# Side-chain changes in a minibinder against a putative head-tail adapter protein

The target was a putative head-tail adapter protein.

Target sequence: MVKHDPYNDGFMVYGQNKTRYSLKKAVGKDFEKSGTLTFTEMSARDQDYTLVNALGSTLDMKVKTMYPFHLEKILANKFAVHIKGVEYETIKIDRDRNKESLFWYLKKVGDVVE

Starting binder sequence: QKEKKKFKKKYKKFKKKIEKFRKENAKKPGSKQADKMFELMLEALEEGAQSLMAKGIPPDSPKFQRKLDPLMQYLEKKLEKLKKKFKKQQ

Computed backbone of the complex, before any changes:
């Protein structure tokens, strides 16, 4: 009895924040979008909270997505994630055992500024 | 060949449904929010297809269709929900 996650709980846009400079002074940040995925929101388990707390962070949301186009970039870089106007920081990304999907561990950092 | 055309036809058909909706509802409340949702839908579909191809799954294969079908069904369902929502505003 195998159930597939449908990735139908919403959309997430992921990318990197780049510091914007004017006259060598930081004046803001620009979100550089890398892609858009649909996700399944996952229930966090006790060991998920323990892991994230051991990393010195807080787990606000755990999501599962299809394997993204930019796998090497995602695994090597820290990404910001936007869901329904809220920005999250990526604490950790784990691959599914079968390389079919990714688990994203997210910490809320604020509202998206446009 | 034929299977590449099938996905491309499905993508074009879905995109035509979106454009028809946008033209019919362009001046109604919530149309800008719907446009943002359509952008997300098309981007997610493109990323899903690219993800499968990057894993070596040919777009003309049954496996490609099987793995992409849940995403397509979700997007079609969301479009139908938007149609119902805007119909009620009339």
């Amino acid at each position: 009895m195998v159930k597939h996650d449908p990735y139908n709980d919403g959309f997430m846009v992921y990318g990197q924040n780049k510091t914007r400079y004017s006259l060598k002074k930081a004046v803001g940040k620009d979100f550089e979008k890398s892609g858009t995925l649909t996700f399944t929101e996952m229930s966090a388990r006790d060991q998920d909270y323990t892991l994230v707390n051991a990393l010195g962070s807080t787990l606000d949301m755990k999501v599962k997505t299809m394997y993204p186009f930019h796998l090497e970039k995602i695994l090597a870089n820290k990404f910001a994630v936007h869901i329904k106007g809220v920005e999250y920081e990526t604490i950790k990304i784990d691959r599914d055992r079968n390389k079919e999907s990714l688990f994203w561990y997210l910490k809320k950092v604020g509202d998206v500024v446009e | 060949q034929k299977e590449k055309k099938k996905f491309k036809k499905k993508y074009k058909k879905f995109k035509k449904k979106i454009e028809k909706f946008r033209k019919e509802n362009a001046k109604k409340p919530g149309s800008k929010q719907a446009d943002k949702m359509f952008e997300l839908m098309l981007e997610a579909l493109e990323e899903g297809a690219q993800s499968l191809m990057a894993k070596g799954i040919p777009p003309d294969s049954p496996k490609f269709q099987r793995k992409l079908d849940p995403l397509m069904q979700y997007l079609e369902k969301k479009l139908e929900k938007l149609k119902k929502k805007f119909k009620k505003q009339q």

All structures and effects were computed rather than measured, with each effect drawn from a comparison of predicted interfaces.

## The surface around target F11

Variant 1 introduced L40E/K67L/L75R into the binder. L40 in helix 2 and L75 in helix 3 had both packed against target F11, while K67 in helix 3 had formed a salt bridge with target E100. The variant ranked far lower than the starting sequence, which remained the working design. No reliable bound arrangement emerged. Placing two charges beside an aromatic ring and removing an ion pair could each have contributed.

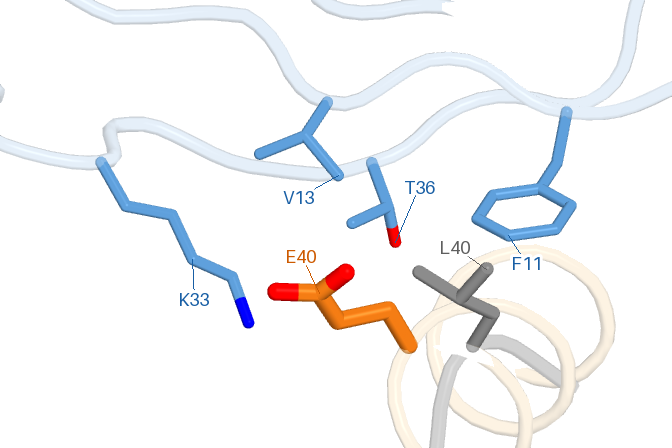
L40E near target F11, V13, K33 and T36, with the old side chain gray, the new one orange and target residues blue. Only one of the repeated predictions is pictured each time, with dashes for its possible hydrogen bonds; a bond that most other predictions lack is treated as absent in the text.

Variant 2 combined L40I, at the leucine resting on target F11, with D60S, at a binder loop position that had no persistent target contact. It was predicted to bind worse and was dropped. Its placement on the target was uncertain, so the contacts could not show whether the β-branched isoleucine or the altered loop was responsible.

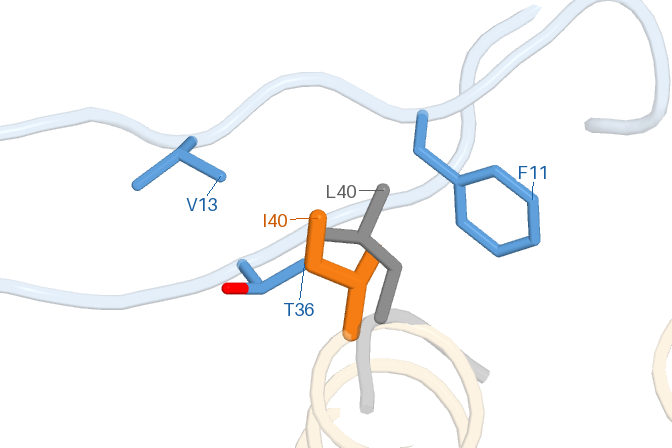
L40I with target F11, V13 and T36.

In variant 3, F7Y/P29K/L40I, the same change beside target F11 accompanied changes in helix 1 (F7) and a loop (P29), neither of which had steadily touched the target. The ranking was essentially unchanged, and the starting design was retained. Binder I40 kept the contact with target F11 and also reached V13, while binder Y7 and K29 made no lasting contacts. Isoleucine could apparently fit here, although the combination brought no net benefit.

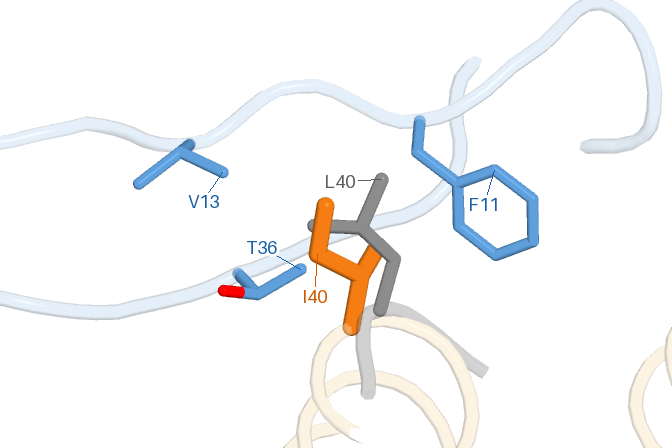
L40I beside target F11, V13 and T36.

## Helix 3 and the middle of helix 2

Variant 4 altered helix 3 with P70H/L75S/K78Q. Binder P70 had only grazed target P6, L75 had packed against target F11, and K78 had brushed the same ring. Together the changes were predicted to strengthen binding, and this became the working design.

Binder H70 now lay against target H4 and P6, whereas S75 scarcely reached target F11 and Q78 had no stable partner. In helix 2, A44 gained packing with target T36, E47 a hydrogen bond to target H70, and S51 packing with target P68. Binder K67 lost its salt bridge to target E100, L71 its contact with target T38, and Y74 its hydrogen bond to the target G10 backbone. This suggested a shift in how the helices sat, which could not be credited to any one change.

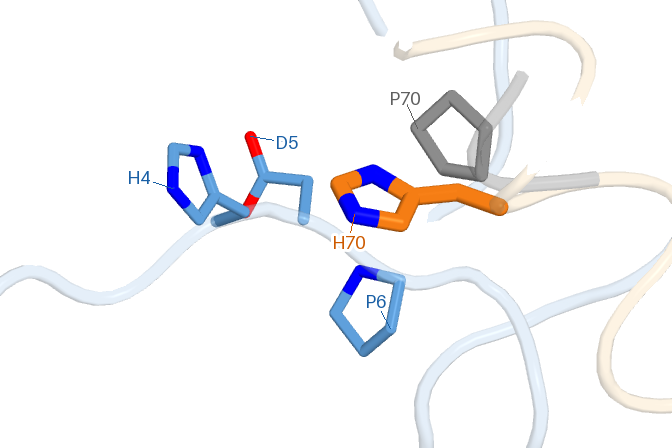
P70H with target H4, D5 and P6.

Variant 5 carried A44L/E47R in helix 2. A44 had sat against target F11 and T36. E47 had hydrogen-bonded to target Y14, H70 and the T36 backbone, and had packed against target Y14, L37 and F69. Predicted binding weakened sharply, and the pair was discarded. No dependable complex was obtained. Leucine may have crowded a tight space, and arginine could not have replaced glutamate as a hydrogen-bond acceptor.

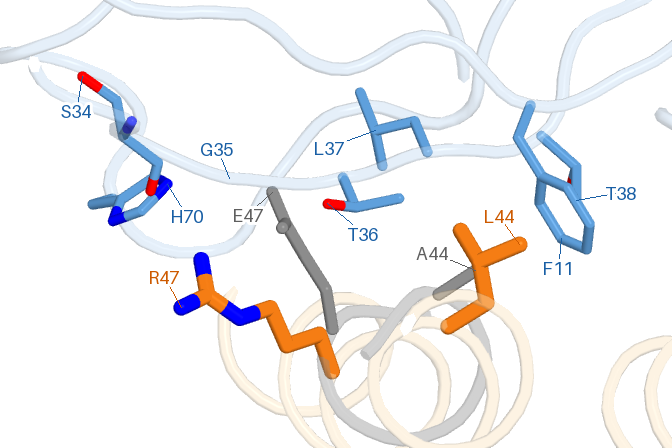
A44L/E47R laid onto the earlier design's pose, with target F11, S34, G35, T36, L37, T38 and H70.

Variant 6 made the single change S75A, at the helix 3 serine in marginal contact with target F11. It ranked far lower, so serine stayed. The binder could no longer be placed with confidence. Such a light contact did not explain the loss, and a strict need for a hydroxyl seemed unlikely because the starting design had accommodated leucine here.

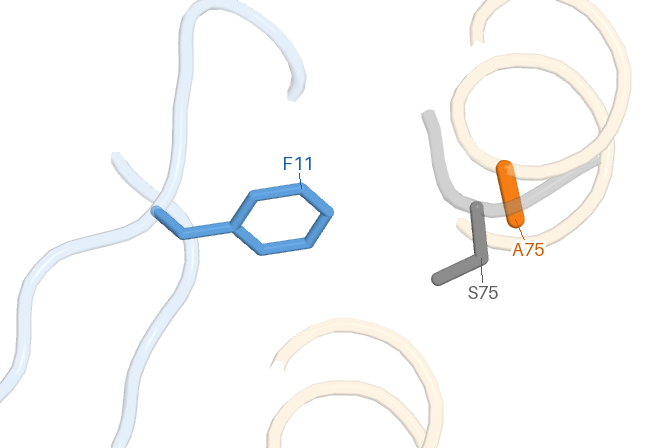
S75A next to target F11.

Variant 7 was M37D/K63R. In the working design, M37 in helix 2 had packed against target F11, and K63 in helix 3 had paired with target E100. The variant was predicted to bind worse and was not kept. R63 preserved the salt bridge, but D37 made no sustained target contact. Binder E47 lost target F69 and H70, and L71 lost target M66, although binder L40, K67 and Y74 gained contacts with target T36, E100 and P6, respectively. The likelier cause was replacing methionine with a short, charged side chain poorly suited to covering an aromatic ring.

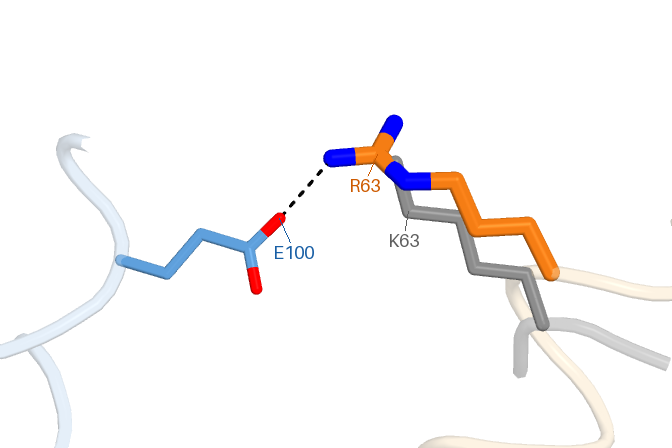
K63R with target E100, the old binder laid onto the new pose.

## Binder Y74 and target N8 to F11

Variant 8, Y74F, removed the hydroxyl from a helix 3 tyrosine that had lain along target N8, D9, G10 and F11. The change was predicted to weaken binding, and tyrosine was retained. F74 still touched target N8, G10 and F11 but exchanged D9 for T38. Target T36 lost its contact with binder A44 and gained one with L40, and binder E47 lost its hydrogen bond to target H70. The hydroxyl may have helped position the ring on this partly polar surface, although it had shown no hydrogen bond in the working design.

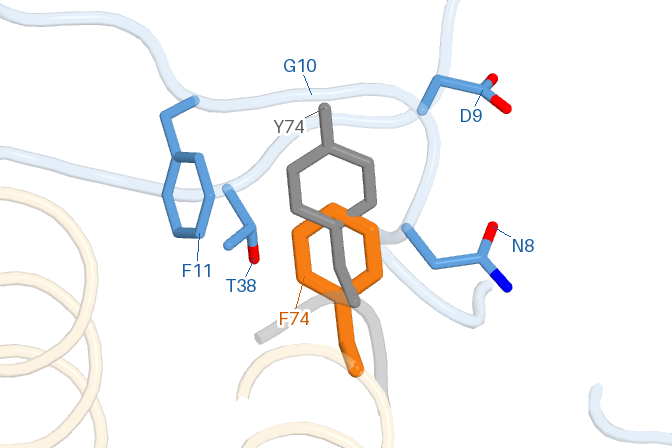
Y74F with target N8, D9, G10, F11 and T38.

Variant 9, L40I/Y74F, changed two binder residues that had shared target F11, with Y74 also covering target N8 to G10. It ranked far below the working design and was set aside. No convincing binding position was found. Since Y74F alone had cost less, the isoleucine tolerated in variant 3 appeared harmful in this background, perhaps because packing around target F11 was disturbed from both helices.

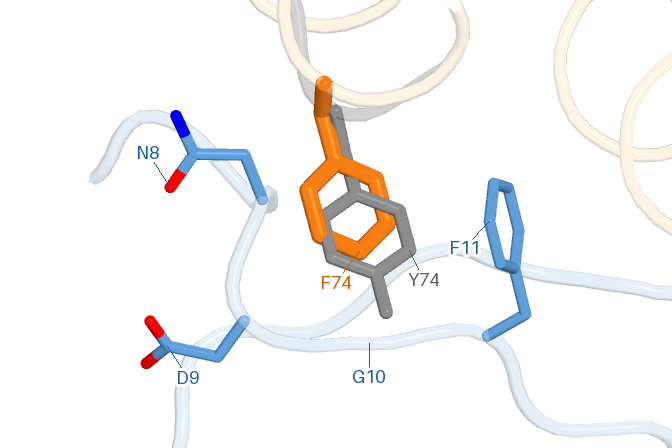
Y74F beside target N8, D9, G10 and F11.

## Helix 2 along the target strands and the Y67 to H70 loop

Variant 10 introduced E43D/Q50K into helix 2. E43 had formed a salt bridge with target K33 and had both hydrogen-bonded to and packed against target T36, while Q50 had rested on target F69. The variant was predicted to bind better and became the working design.

D43 kept the salt bridge and packing but not the hydrogen bond, and K50 stayed on target F69. Binder K55 regained a hydrogen bond to the target K99 backbone, K67 paired again with target E100, and the backbone of binder Y74 hydrogen-bonded to target N8. The shorter acid may have let the helix settle differently while lysine's methylene groups covered the aromatic ring, but the two changes were not separated.

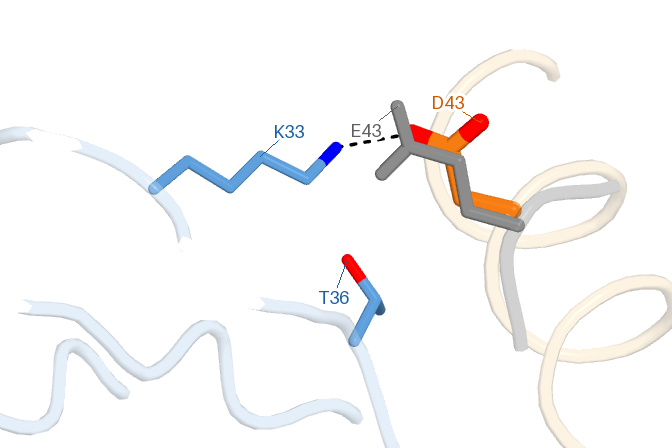
E43D with target K33 and T36.

Variant 11, S51F, replaced a helix 2 serine that had packed against target M66, P68 and F69 and hydrogen-bonded to the F69 backbone. It was predicted to bind much worse and was rejected. The complex was no longer well defined. A phenyl ring was probably too large for this close approach to the loop, and it could not supply the hydrogen bond.

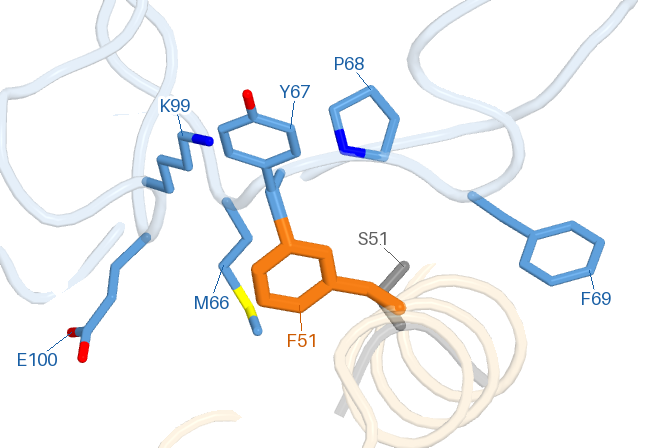
S51F among target M66, Y67, P68, F69, K99 and E100.

Variant 12, S51H, put a polar ring in place of the same serine against target M66, P68 and F69. This too ranked far lower, leaving S51 in place. Again no reliable arrangement emerged. Because histidine can form hydrogen bonds, the two results pointed to size and geometry as the likely constraints.

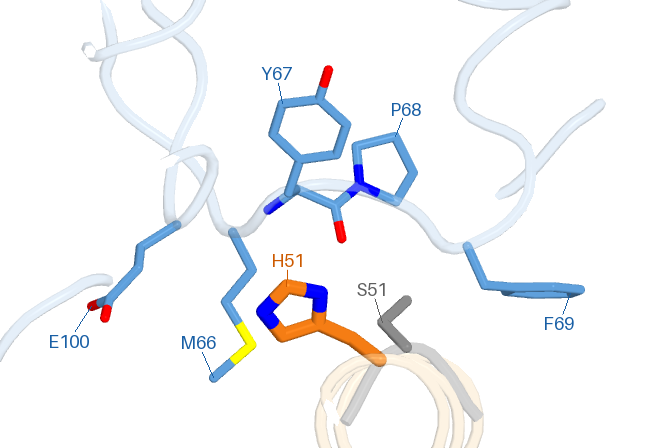
S51H among target M66, Y67, P68, F69 and E100.

Variant 13 combined E47K/H70F/L71Y. Binder E47 had hydrogen-bonded to target Y14 and the T36 backbone while packing against target Y14, G35, L37 and F69. In helix 3, binder H70 had touched target H4, and L71 had touched target Y7 and M66. The set was predicted to weaken binding greatly and was not carried forward. The binder's position became uncertain. As in variant 5, an acceptor at position 47 had become a cation, a plausible cause, although either new aromatic ring might also have interfered.

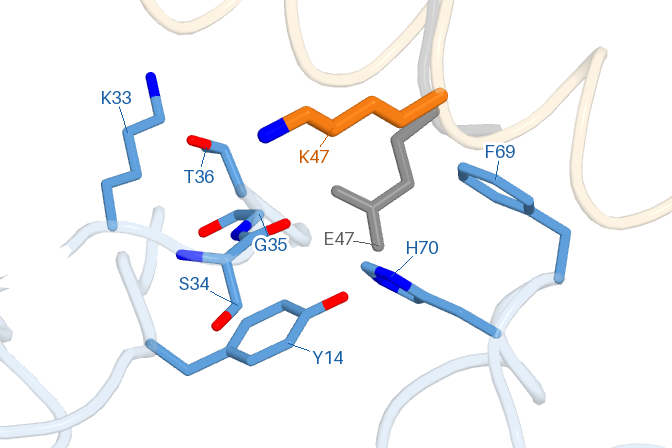
E47K laid onto the earlier design's pose, with target Y14, K33, S34, G35, T36, F69 and H70.

Variant 14, D43Q, neutralized the binder aspartate that had paired with target K33 and packed against target T36. It ranked lower, and aspartate was kept. Q43 hydrogen-bonded to both residues and still packed against T36, but the salt bridge was gone, as was that between binder K67 and target E100. Neutral hydrogen bonds apparently did not make up for the charge pairing.

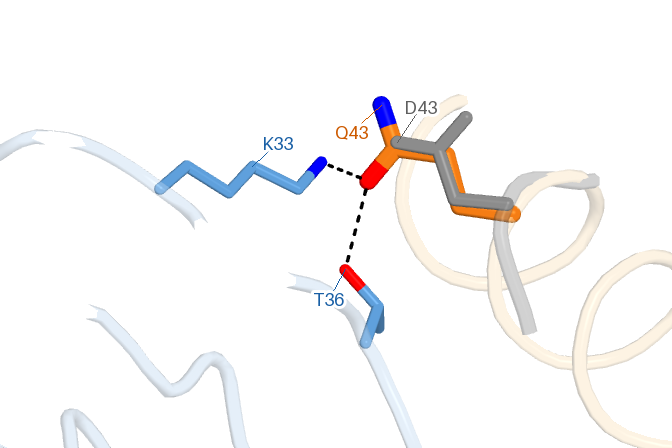
D43Q with target K33 and T36.

In variant 15, D43L/E47M, hydrophobic residues replaced the acid paired with target K33 and the acid bonded to target Y14 and the T36 backbone. Binding was predicted to be far worse, so both acids remained. The variant had no trustworthy placement. Leucine and methionine probably left these polar target groups without suitable partners.

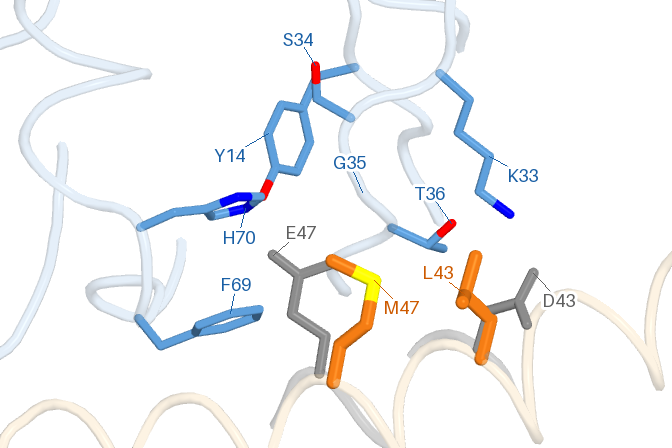
D43L/E47M laid onto the earlier design's pose, with target Y14, K33, S34, G35, T36, F69 and H70.

Variant 16 carried E47A/K50P. Both binder residues had touched target F69, and E47 had also supplied the hydrogen bonds to target Y14 and T36. The variant ranked much lower and was discarded. No clear binding mode remained. Alanine could not have made those bonds, and proline may have distorted helix 2, so either change could have accounted for the loss.

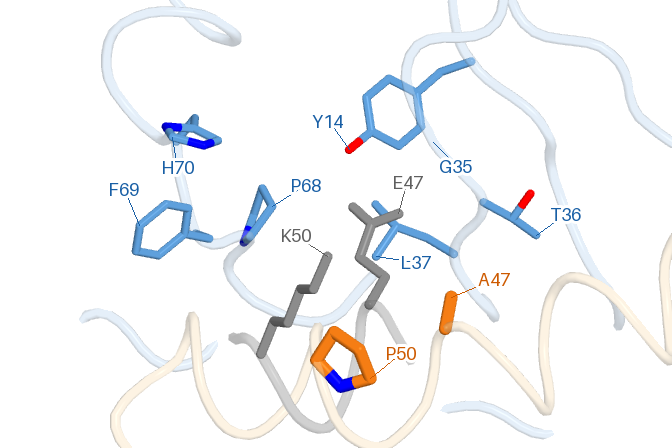
E47A/K50P with target Y14, G35, T36, L37, P68, F69 and H70.

## The centre of the interface and positions outside it

Variant 17, A44F, enlarged the helix 2 alanine that had sat against target F11. The change was predicted to weaken binding severely, and alanine stayed. The binder could not be positioned reliably. In agreement with variant 5, which had included A44L, the helix seemed to lie too close to the target here to admit a bulky side chain.

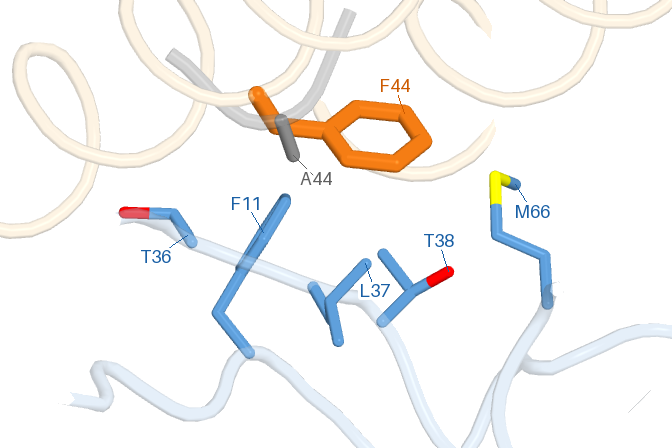
A44F with target F11, T36, L37, T38 and M66.

Variant 18 made F7Y alone, adding a hydroxyl to a binder helix 1 residue that had no steady contact with the target. It ranked higher and became the working design. Binder Y7 did not engage the target either, so the contacts did not explain the gain. An indirect effect on the binder's fold was possible, but it would have depended on context, since variant 3 had included F7Y with no overall benefit.

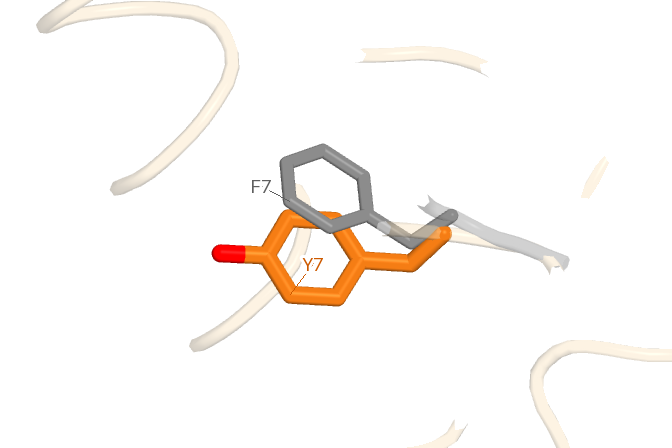
F7Y in the binder, with no target residue close enough to be drawn.

## The whole interface

Variant 18 was the best design overall, carrying F7Y/E43D/Q50K/P70H/L75S/K78Q. It ranked far higher than the starting design, and its interface was predicted with confidence.

Final binder sequence: QKEKKKYKKKYKKFKKKIEKFRKENAKKPGSKQADKMFELMLDALEEGAKSLMAKGIPPDSPKFQRKLDHLMQYSEKQLEKLKKKFKKQQ

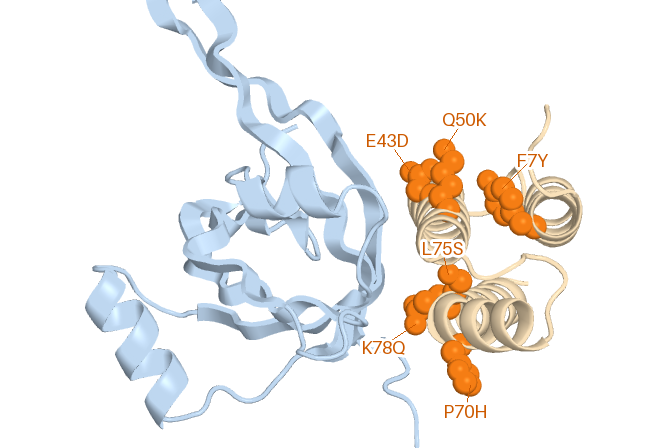
The final complex, with the target pale blue, the binder pale orange and side chains that differ from the start as orange spheres.

The predictions favored a nonpolar patch over target F11, formed by binder M37, L40, M41 and a small A44. Beside it they favored two acids: aspartate at 43 to pair with target K33, and glutamate at 47 to hydrogen-bond with target Y14 and the T36 backbone. Every variant that replaced E47 ranked far lower, although each carried other changes too.

Against target M66 to F69, the preferred residue at binder position 51 was a small, hydrogen-bonding serine, flanked by packing from K50, L52 and A54. On helix 3, tyrosine was favored over phenylalanine at 74, with binder H70 against target H4, L71 against target Y7 and M66, and Q73 hydrogen-bonded to target N8. Binder S75 and Y7 were also favored, for reasons their contacts did not reveal.

Single changes argued against bulky rings at binder positions 44 and 51, a neutral amide at 43 and alanine at 75. With less certainty, combined changes argued against charges facing target F11, basic or nonpolar residues at 47, and proline within helix 2.